The target was an HPt domain-containing protein, with this sequence: MQQIAVLDIEEKVRLESDRLVELYAQLGETGAQDVVCRAMEELAVRLARIDEAFRTCKLSALHKGAKGLIGIAEQVGMQRLADVARDVCACAEDPDPVALGATMARLQRVGDRSLTAVWDLQDLSV

The starting design was an 88-residue minibinder: SVGKGIALEDFEEFKESREIFYAAKDAGSKFGIIIVKWKLLNQINLALVKYKNEGKPEAVQALIRFKKALFEDSVEEALELFFEDLAQ

In silico complex, binder last:
Amino acid sequence: MQQIAVLDIEEKVRLESDRLVELYAQLGETGAQDVVCRAMEELAVRLARIDEAFRTCKLSALHKGAKGLIGIAEQVGMQRLADVARDVCACAEDPDPVALGATMARLQRVGDRSLTAVWDLQDLSV
Amino acid sequence: SVGKGIALEDFEEFKESREIFYAAKDAGSKFGIIIVKWKLLNQINLALVKYKNEGKPEAVQALIRFKKALFEDSVEEALELFFEDLAQ
């Protein structure tokens, strides 16, 4: 199977599909489903921790959480989410409350959308 | 009554996930609810494989209904359906 490099939004969607196909081929249905579910749970845990750090004004924890999110998002092919997480990191390094608030709102929306997209792919397998 | 329900080896794990769901709901935690959704889906998928292999069709059917409800309804409605099925 050929790996498609990270590209624009349309290629991100194709990469997620290609990654899922590869996982099913390598691990079988049960193994691939377990890996996907654990990855999505971990992603949601990290998003929840970032939200908590933001709500409690813990900028150091926010920066650290957003930085870790970049890696996980890239590993699962969620490039848009990784890009917003980078913007959060930048806002935490040179804080502007308005910019940080706007970027955090975008992180929440893109995070929700990304998790929903993968969830909807599992629904097709029902 | 109580003694005639569907017996699952995994009952306490599903019960724990239900408790986590209500804690997330009470806290207003959007991603907390999403965490529980993915945890439940994994638990259901693993249990389906196990009970299909063990030849326990009542457990399999309850889990299939639970999974369908998880995708078609709210997490809360799916949990209510599942635990009612187990108590039948």

Every structure and effect on binding here came from a prediction model, not from a laboratory experiment.

## Mutant 1: Phe71 to Glu

Per the model, changing the binder's phenylalanine 71 to glutamate probably lowered affinity a great deal. Phe71, on helix 3, had rested against the target's Trp119, Gln122 and Asp123. With glutamate there, the model could not place the binder reliably. Losing the ring and bringing a negative charge near Asp123 may both have hurt.

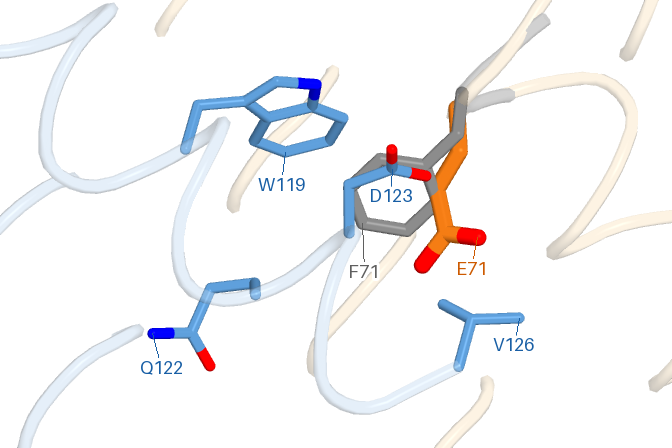
Phenylalanine 71 (gray) to glutamate (orange), laid onto the earlier pose, with target Trp119, Gln122 and Asp123 in blue. Dashes in these pictures mark polar contacts in a single prediction; only those that persist from model to model count as bonds in the text.

## Mutant 2: Phe71 to Tyr

Phenylalanine 71 to tyrosine in the binder was predicted to weaken binding sharply. Tyrosine kept the ring that had met the target's Trp119 and added only a hydroxyl, yet no trustworthy complex emerged. Perhaps the site had little tolerance for extra length or polarity.

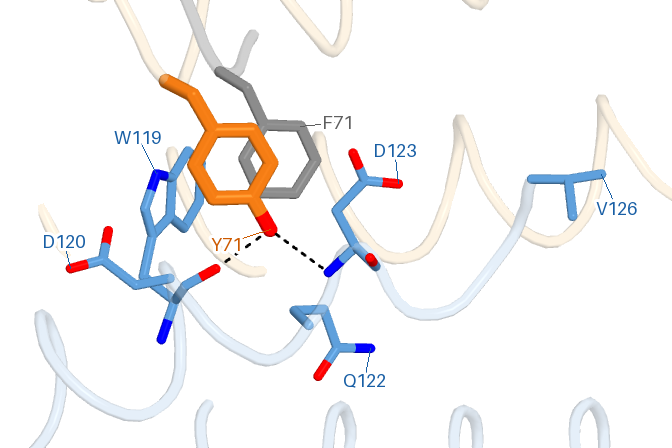
Phenylalanine 71 to tyrosine, beside target Trp119, Asp120, Gln122 and Asp123.

## Mutant 3: Leu41 to Pro

Against the target, leucine 41 to proline made for a far worse predicted binder. Leu41, on helix 2, had fitted against the target's Cys37, Trp119 and Gln122, whereas the mutant's placement was uncertain. Proline lacks the backbone hydrogen that a helix uses for bonding, so it may have distorted the helix as well as removing that packing.

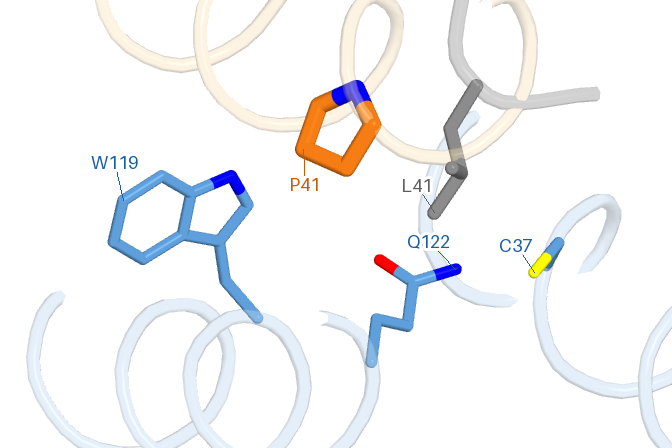
Leucine 41 to proline, with target Cys37, Trp119 and Gln122.

## Mutant 4: Asn45 to Asp

According to the model, asparagine 45 to aspartate probably cut affinity severely. Asn45, on helix 2, had only grazed the target's Gln33 and Cys37, yet this change left no convincing bound arrangement. Such light contacts did not explain the result, though a new negative charge may have suited this acidic target surface poorly.

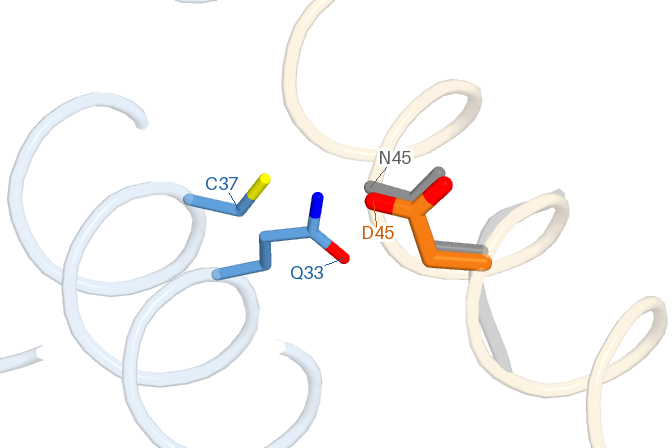
Asparagine 45 to aspartate, laid onto the earlier pose near target Gln33 and Cys37.

## Mutant 5: Phe71 to Lys

Back on helix 3, phenylalanine 71 to lysine greatly weakened computed binding. You might expect lysine to pair with the target's Asp123, but the model found no dependable way to dock this mutant. A flexible, charged chain was apparently no substitute for the ring against Trp119.

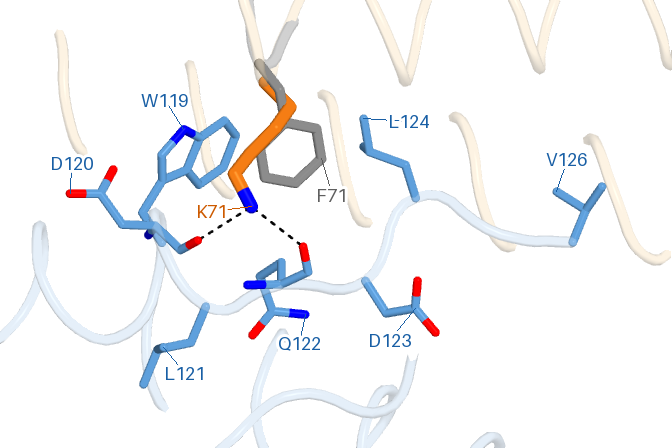
Phenylalanine 71 to lysine, with target residues Trp119 through Leu124 and Val126.

## Mutant 6: Phe71 to His

Phenylalanine 71 to histidine made for a much worse binder in the prediction. Histidine offered a flat ring, but a smaller and more polar one, and the binder's position again became unclear. That suggested the patch around the target's Trp119 needed a nonpolar partner, with aromatic character alone being insufficient.

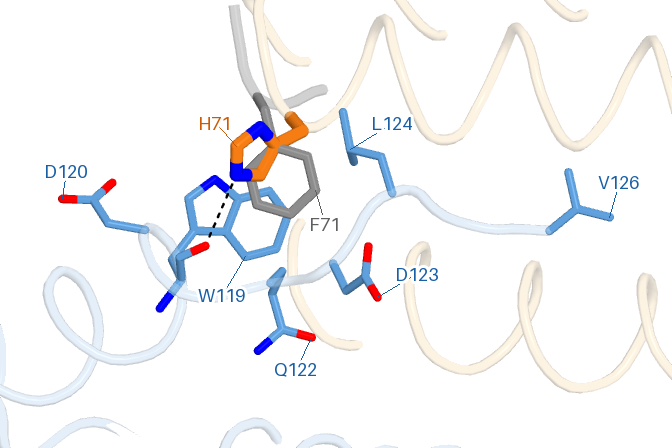
Phenylalanine 71 to histidine, near target Trp119, Gln122, Asp123 and Leu124.

## Mutant 7: Leu41 to Asn

Per the model, leucine 41 to asparagine probably lowered affinity by a wide margin. Leucine's packing on the target's Cys37, Trp119 and Gln122 gave way to a complex too uncertain to interpret. Asparagine is similar in size but polar, so this result and the proline one pointed to a need for a hydrophobic, helix-friendly residue.

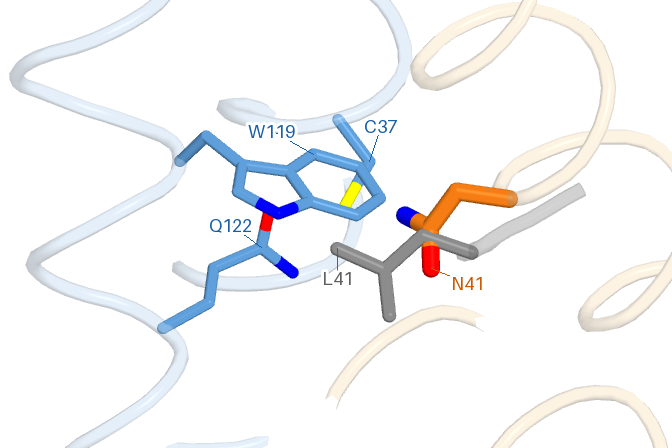
Leucine 41 to asparagine, with target Cys37, Trp119 and Gln122.

## Mutant 8: Trp38 to Lys

Tryptophan 38 to lysine in the binder was expected to weaken binding drastically. From helix 2, Trp38 had spanned the target's Cys37, Met40 and Glu41 as well as Val118, Trp119 and Gln122. Lysine yielded no credible placement, presumably because a thin, charged chain could not fill the space of that broad ring system.

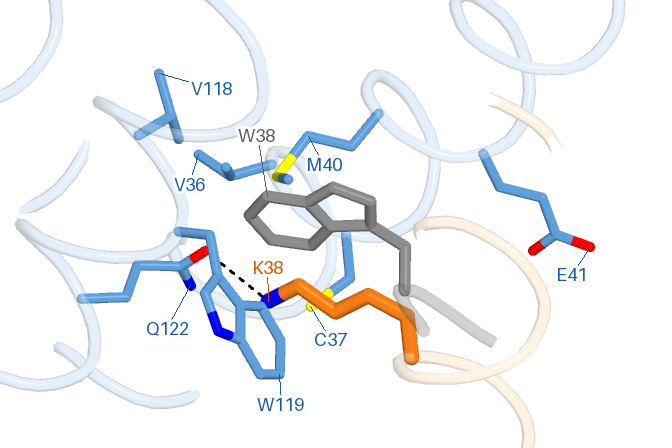
Tryptophan 38 to lysine, among target Cys37, Met40, Glu41, Val118, Trp119 and Gln122.

## Mutant 9: Trp38 to Ile

Against the target, tryptophan 38 to isoleucine made for a far poorer modelled binder. Where tryptophan had reached from the target's Met40 across to Trp119, isoleucine left the docking unresolved. Being hydrophobic was seemingly not enough without size and shape. The starting design remained the running best.

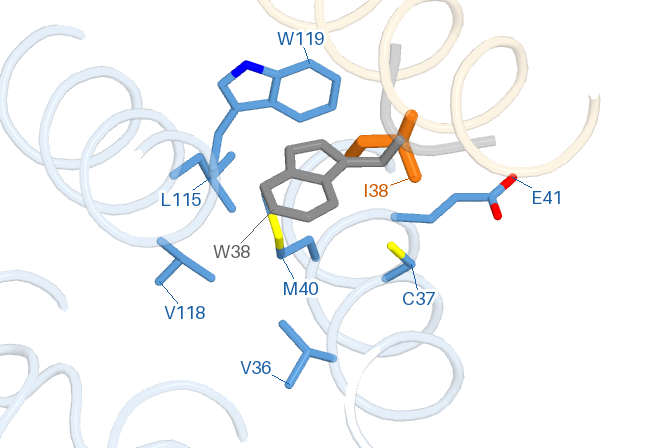
Tryptophan 38 to isoleucine, among target Cys37, Met40, Leu115, Val118 and Trp119.

## Mutant 10: Lys39 to Arg

Per the model, lysine 39 to arginine probably boosted affinity. Lys39, on helix 2, had simply leaned on the target's Glu41, while arginine formed a salt bridge with it. The charge was the same, so the gain likely came from arginine's reach and its forked end, which suits a carboxylate. This became the running best, and Arg39 was carried forward.

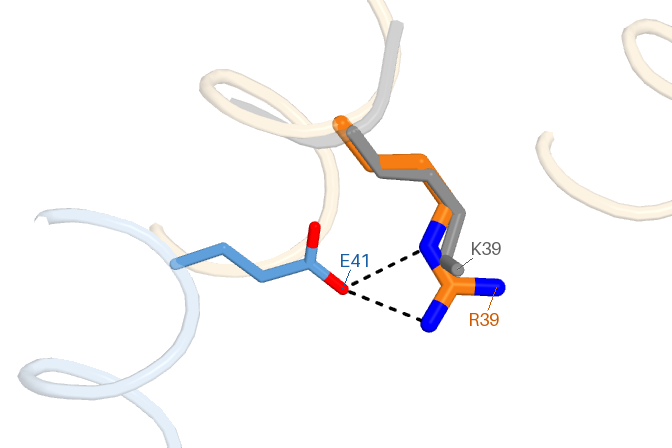
Lysine 39 to arginine, opposite target Glu41.

## Mutant 11: Phe71 to Ile

On that background, phenylalanine 71 to isoleucine weakened predicted binding. Isoleucine touched the target's Asp123 and Leu124 but gave up Trp119 and Gln122. The binder's Lys67 gained hydrogen bonds to the backbone of target Asp123 and Ser125, apparently too little compensation. Position 71 seemed to need a side chain both nonpolar and aromatic.

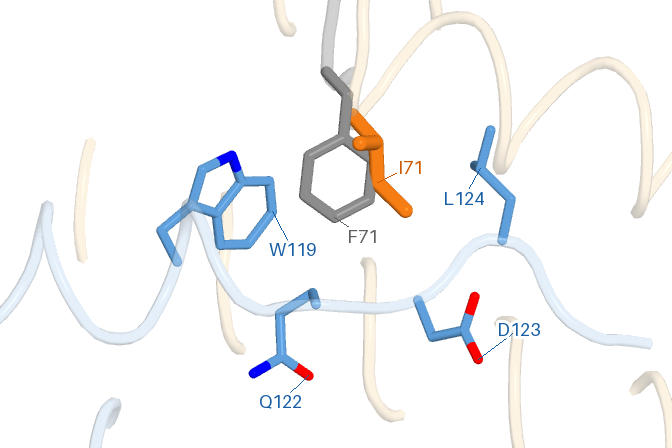
Phenylalanine 71 to isoleucine, with target Trp119, Gln122, Asp123 and Leu124.

## Mutant 12: Asn45 to Tyr

Asparagine 45 to tyrosine made for a worse binder, as computed. Tyrosine turned a faint touch on the target's Gln33 and Cys37 into proper packing, and hydrogen-bonded to Gln122 and Ser125. Meanwhile, the binder's Leu70 lost contact with target Trp119. The local gains may have come at the expense of the fit elsewhere.

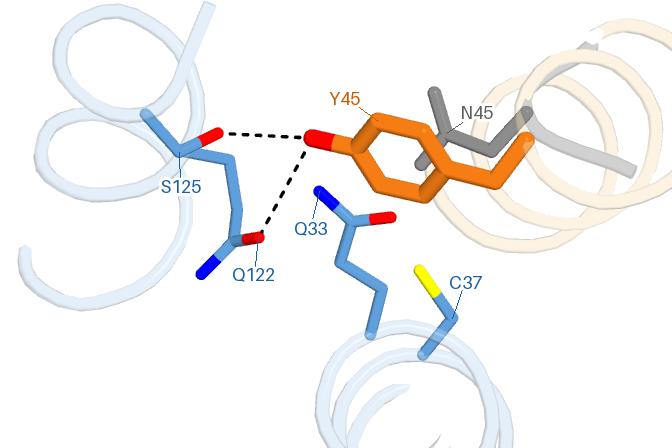
Asparagine 45 to tyrosine, with target Gln33, Cys37, Gln122 and Ser125.

## Mutant 13: Trp38 to Ile, with Arg39

According to the model, tryptophan 38 to isoleucine, now alongside Arg39, probably reduced affinity steeply. Without the large ring against the target's Met40, Val118 and Trp119, the binder again had no well-defined position. The neighboring arginine evidently could not make up for it.

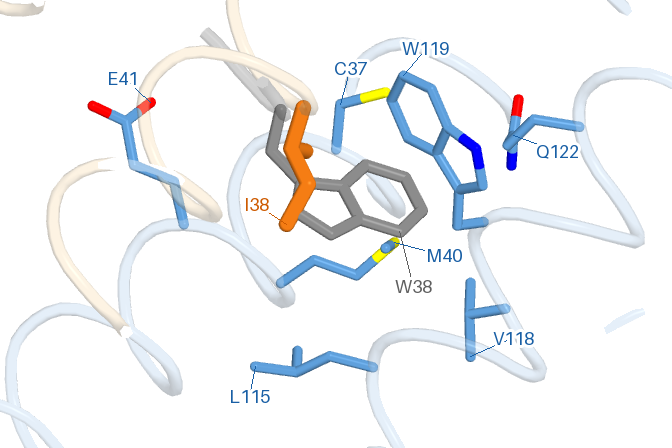
Tryptophan 38 to isoleucine, near target Cys37, Met40, Glu41, Val118 and Trp119.

## Mutant 14: Asn42 to Phe

Asparagine 42 to phenylalanine, on the binder's helix 2, was predicted to weaken binding. Asn42 had hydrogen-bonded to the target's Asp34 and touched Cys37. Phenylalanine lay against Asp34, Cys37 and Arg38 but could not make that bond. Binder Phe31 also lost target Asp51, and binder Ile34 lost target Ala44. Replacing a polar partner with a greasy ring beside charged residues was probably a poor trade.

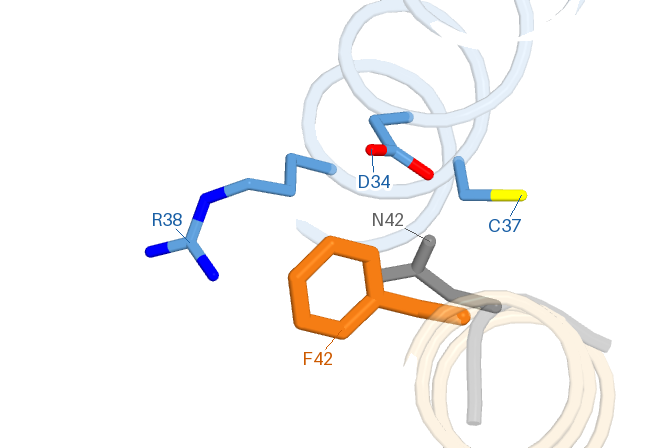
Asparagine 42 to phenylalanine, with target Asp34, Cys37 and Arg38.

## Mutant 15: Arg39 to Ile

Against the target, arginine 39 to isoleucine made for a worse predicted binder. The salt bridge to target Glu41 was replaced by contact with Val45. The binder's Phe31 exchanged target Ala48 and Leu115 for Asp112, and its Ile34 exchanged target Ala44 for Thr116 and Trp119. Despite that reshuffling, the simplest reading was that Glu41 favored a positive partner.

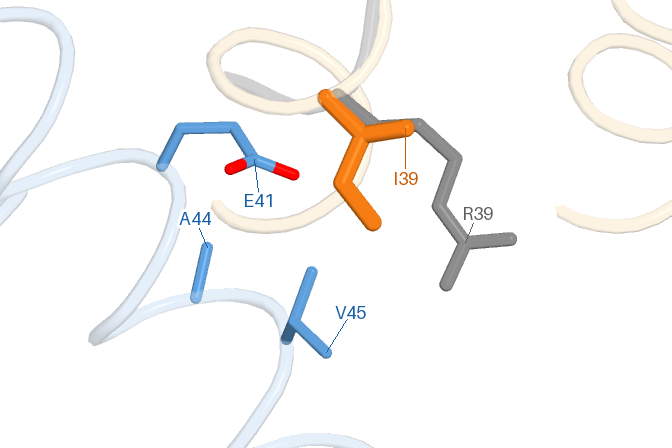
Arginine 39 to isoleucine, with the old binder laid onto the new pose near target Glu41, Ala44 and Val45.

## Mutant 16: Leu70 to Met

Per the model, leucine 70 to methionine probably left affinity about the same. Either side chain reached the target's Trp119 from helix 3, suggesting that both supplied adequate hydrophobic cover. The binder's Phe31 and Ile34 lost contact with target Leu115 at no evident cost. The running best kept its leucine.

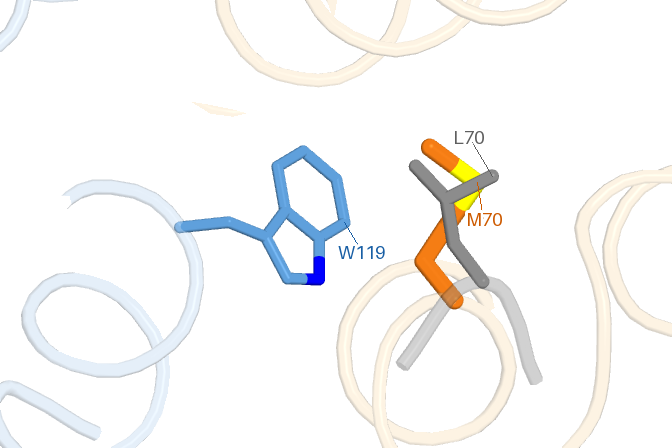
Leucine 70 to methionine, beside target Trp119.

## Mutant 17: Lys30 to His

Lysine 30 to histidine, on the binder's helix 2, strengthened modelled binding. Lys30 had formed a salt bridge with the target's Asp112 in the starting design, but scarcely reached it in the running best. Histidine made a hydrogen bond to Asp112, perhaps because its shorter, stiffer side chain held a donor in place. His30 joined Arg39 in the new running best.

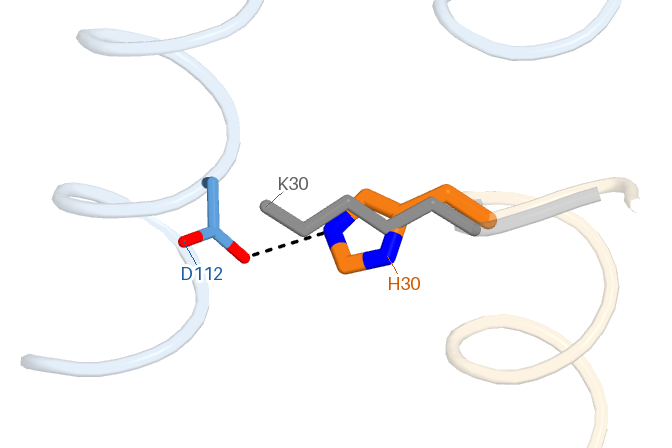
Lysine 30 to histidine, opposite target Asp112.

## Mutant 18: Ile35 to Ala

Against the target, isoleucine 35 to alanine made for a better predicted binder. Ile35, on helix 2, had contacted the target's Glu41, Ala44 and Val45, while alanine met only Ala44. Contacts alone did not explain the gain. Alanine favors helices, and its small size may have let binder and target settle together more comfortably. This change was kept.

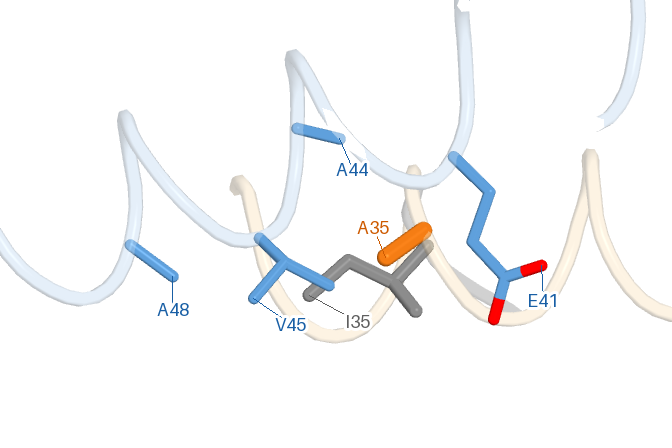
Isoleucine 35 to alanine, with target Glu41, Ala44, Val45 and Ala48.

## The overall best

The best design combined lysine 30 to histidine, isoleucine 35 to alanine and lysine 39 to arginine. Its interface was modelled with confidence, and it was predicted to bind far better than the start.

Its sequence was: SVGKGIALEDFEEFKESREIFYAAKDAGSHFGIIAVKWRLLNQINLALVKYKNEGKPEAVQALIRFKKALFEDSVEEALELFFEDLAQ

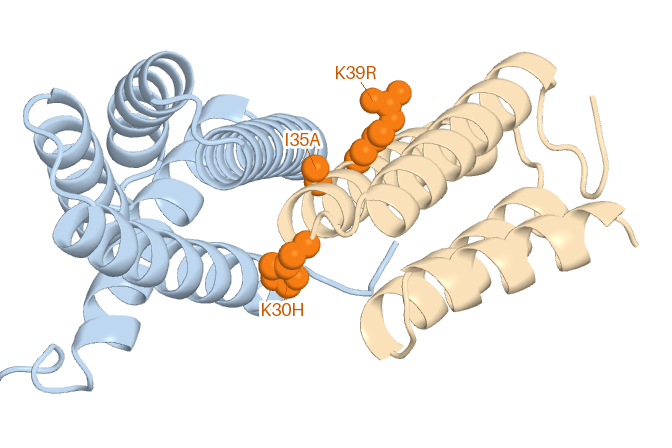
The whole final complex, with the target pale blue, the binder pale orange and the side chains that differ from the start as orange spheres.

So what did this target want from a binder? The predictions favored a hydrophobic core around the target's Trp119 and Cys37, supplied by the binder's large Trp38, aliphatic Leu41 and nonpolar, aromatic Phe71, with leucine or methionine at position 70. The binder's Phe31 and Ile34 extended that packing toward target Leu115, although neither was varied.

Around the core, the predictions favored polar partners for the target's acidic residues: binder His30 for Asp112, Arg39 for Glu41 and Asn42 for Asp34. They also preferred a small alanine at binder position 35, and asparagine over aspartate or tyrosine at 45. What they disfavored was shrinking the core residues, making them polar or charged, putting proline at position 41, and trading a salt bridge or hydrogen bond for nonpolar contact.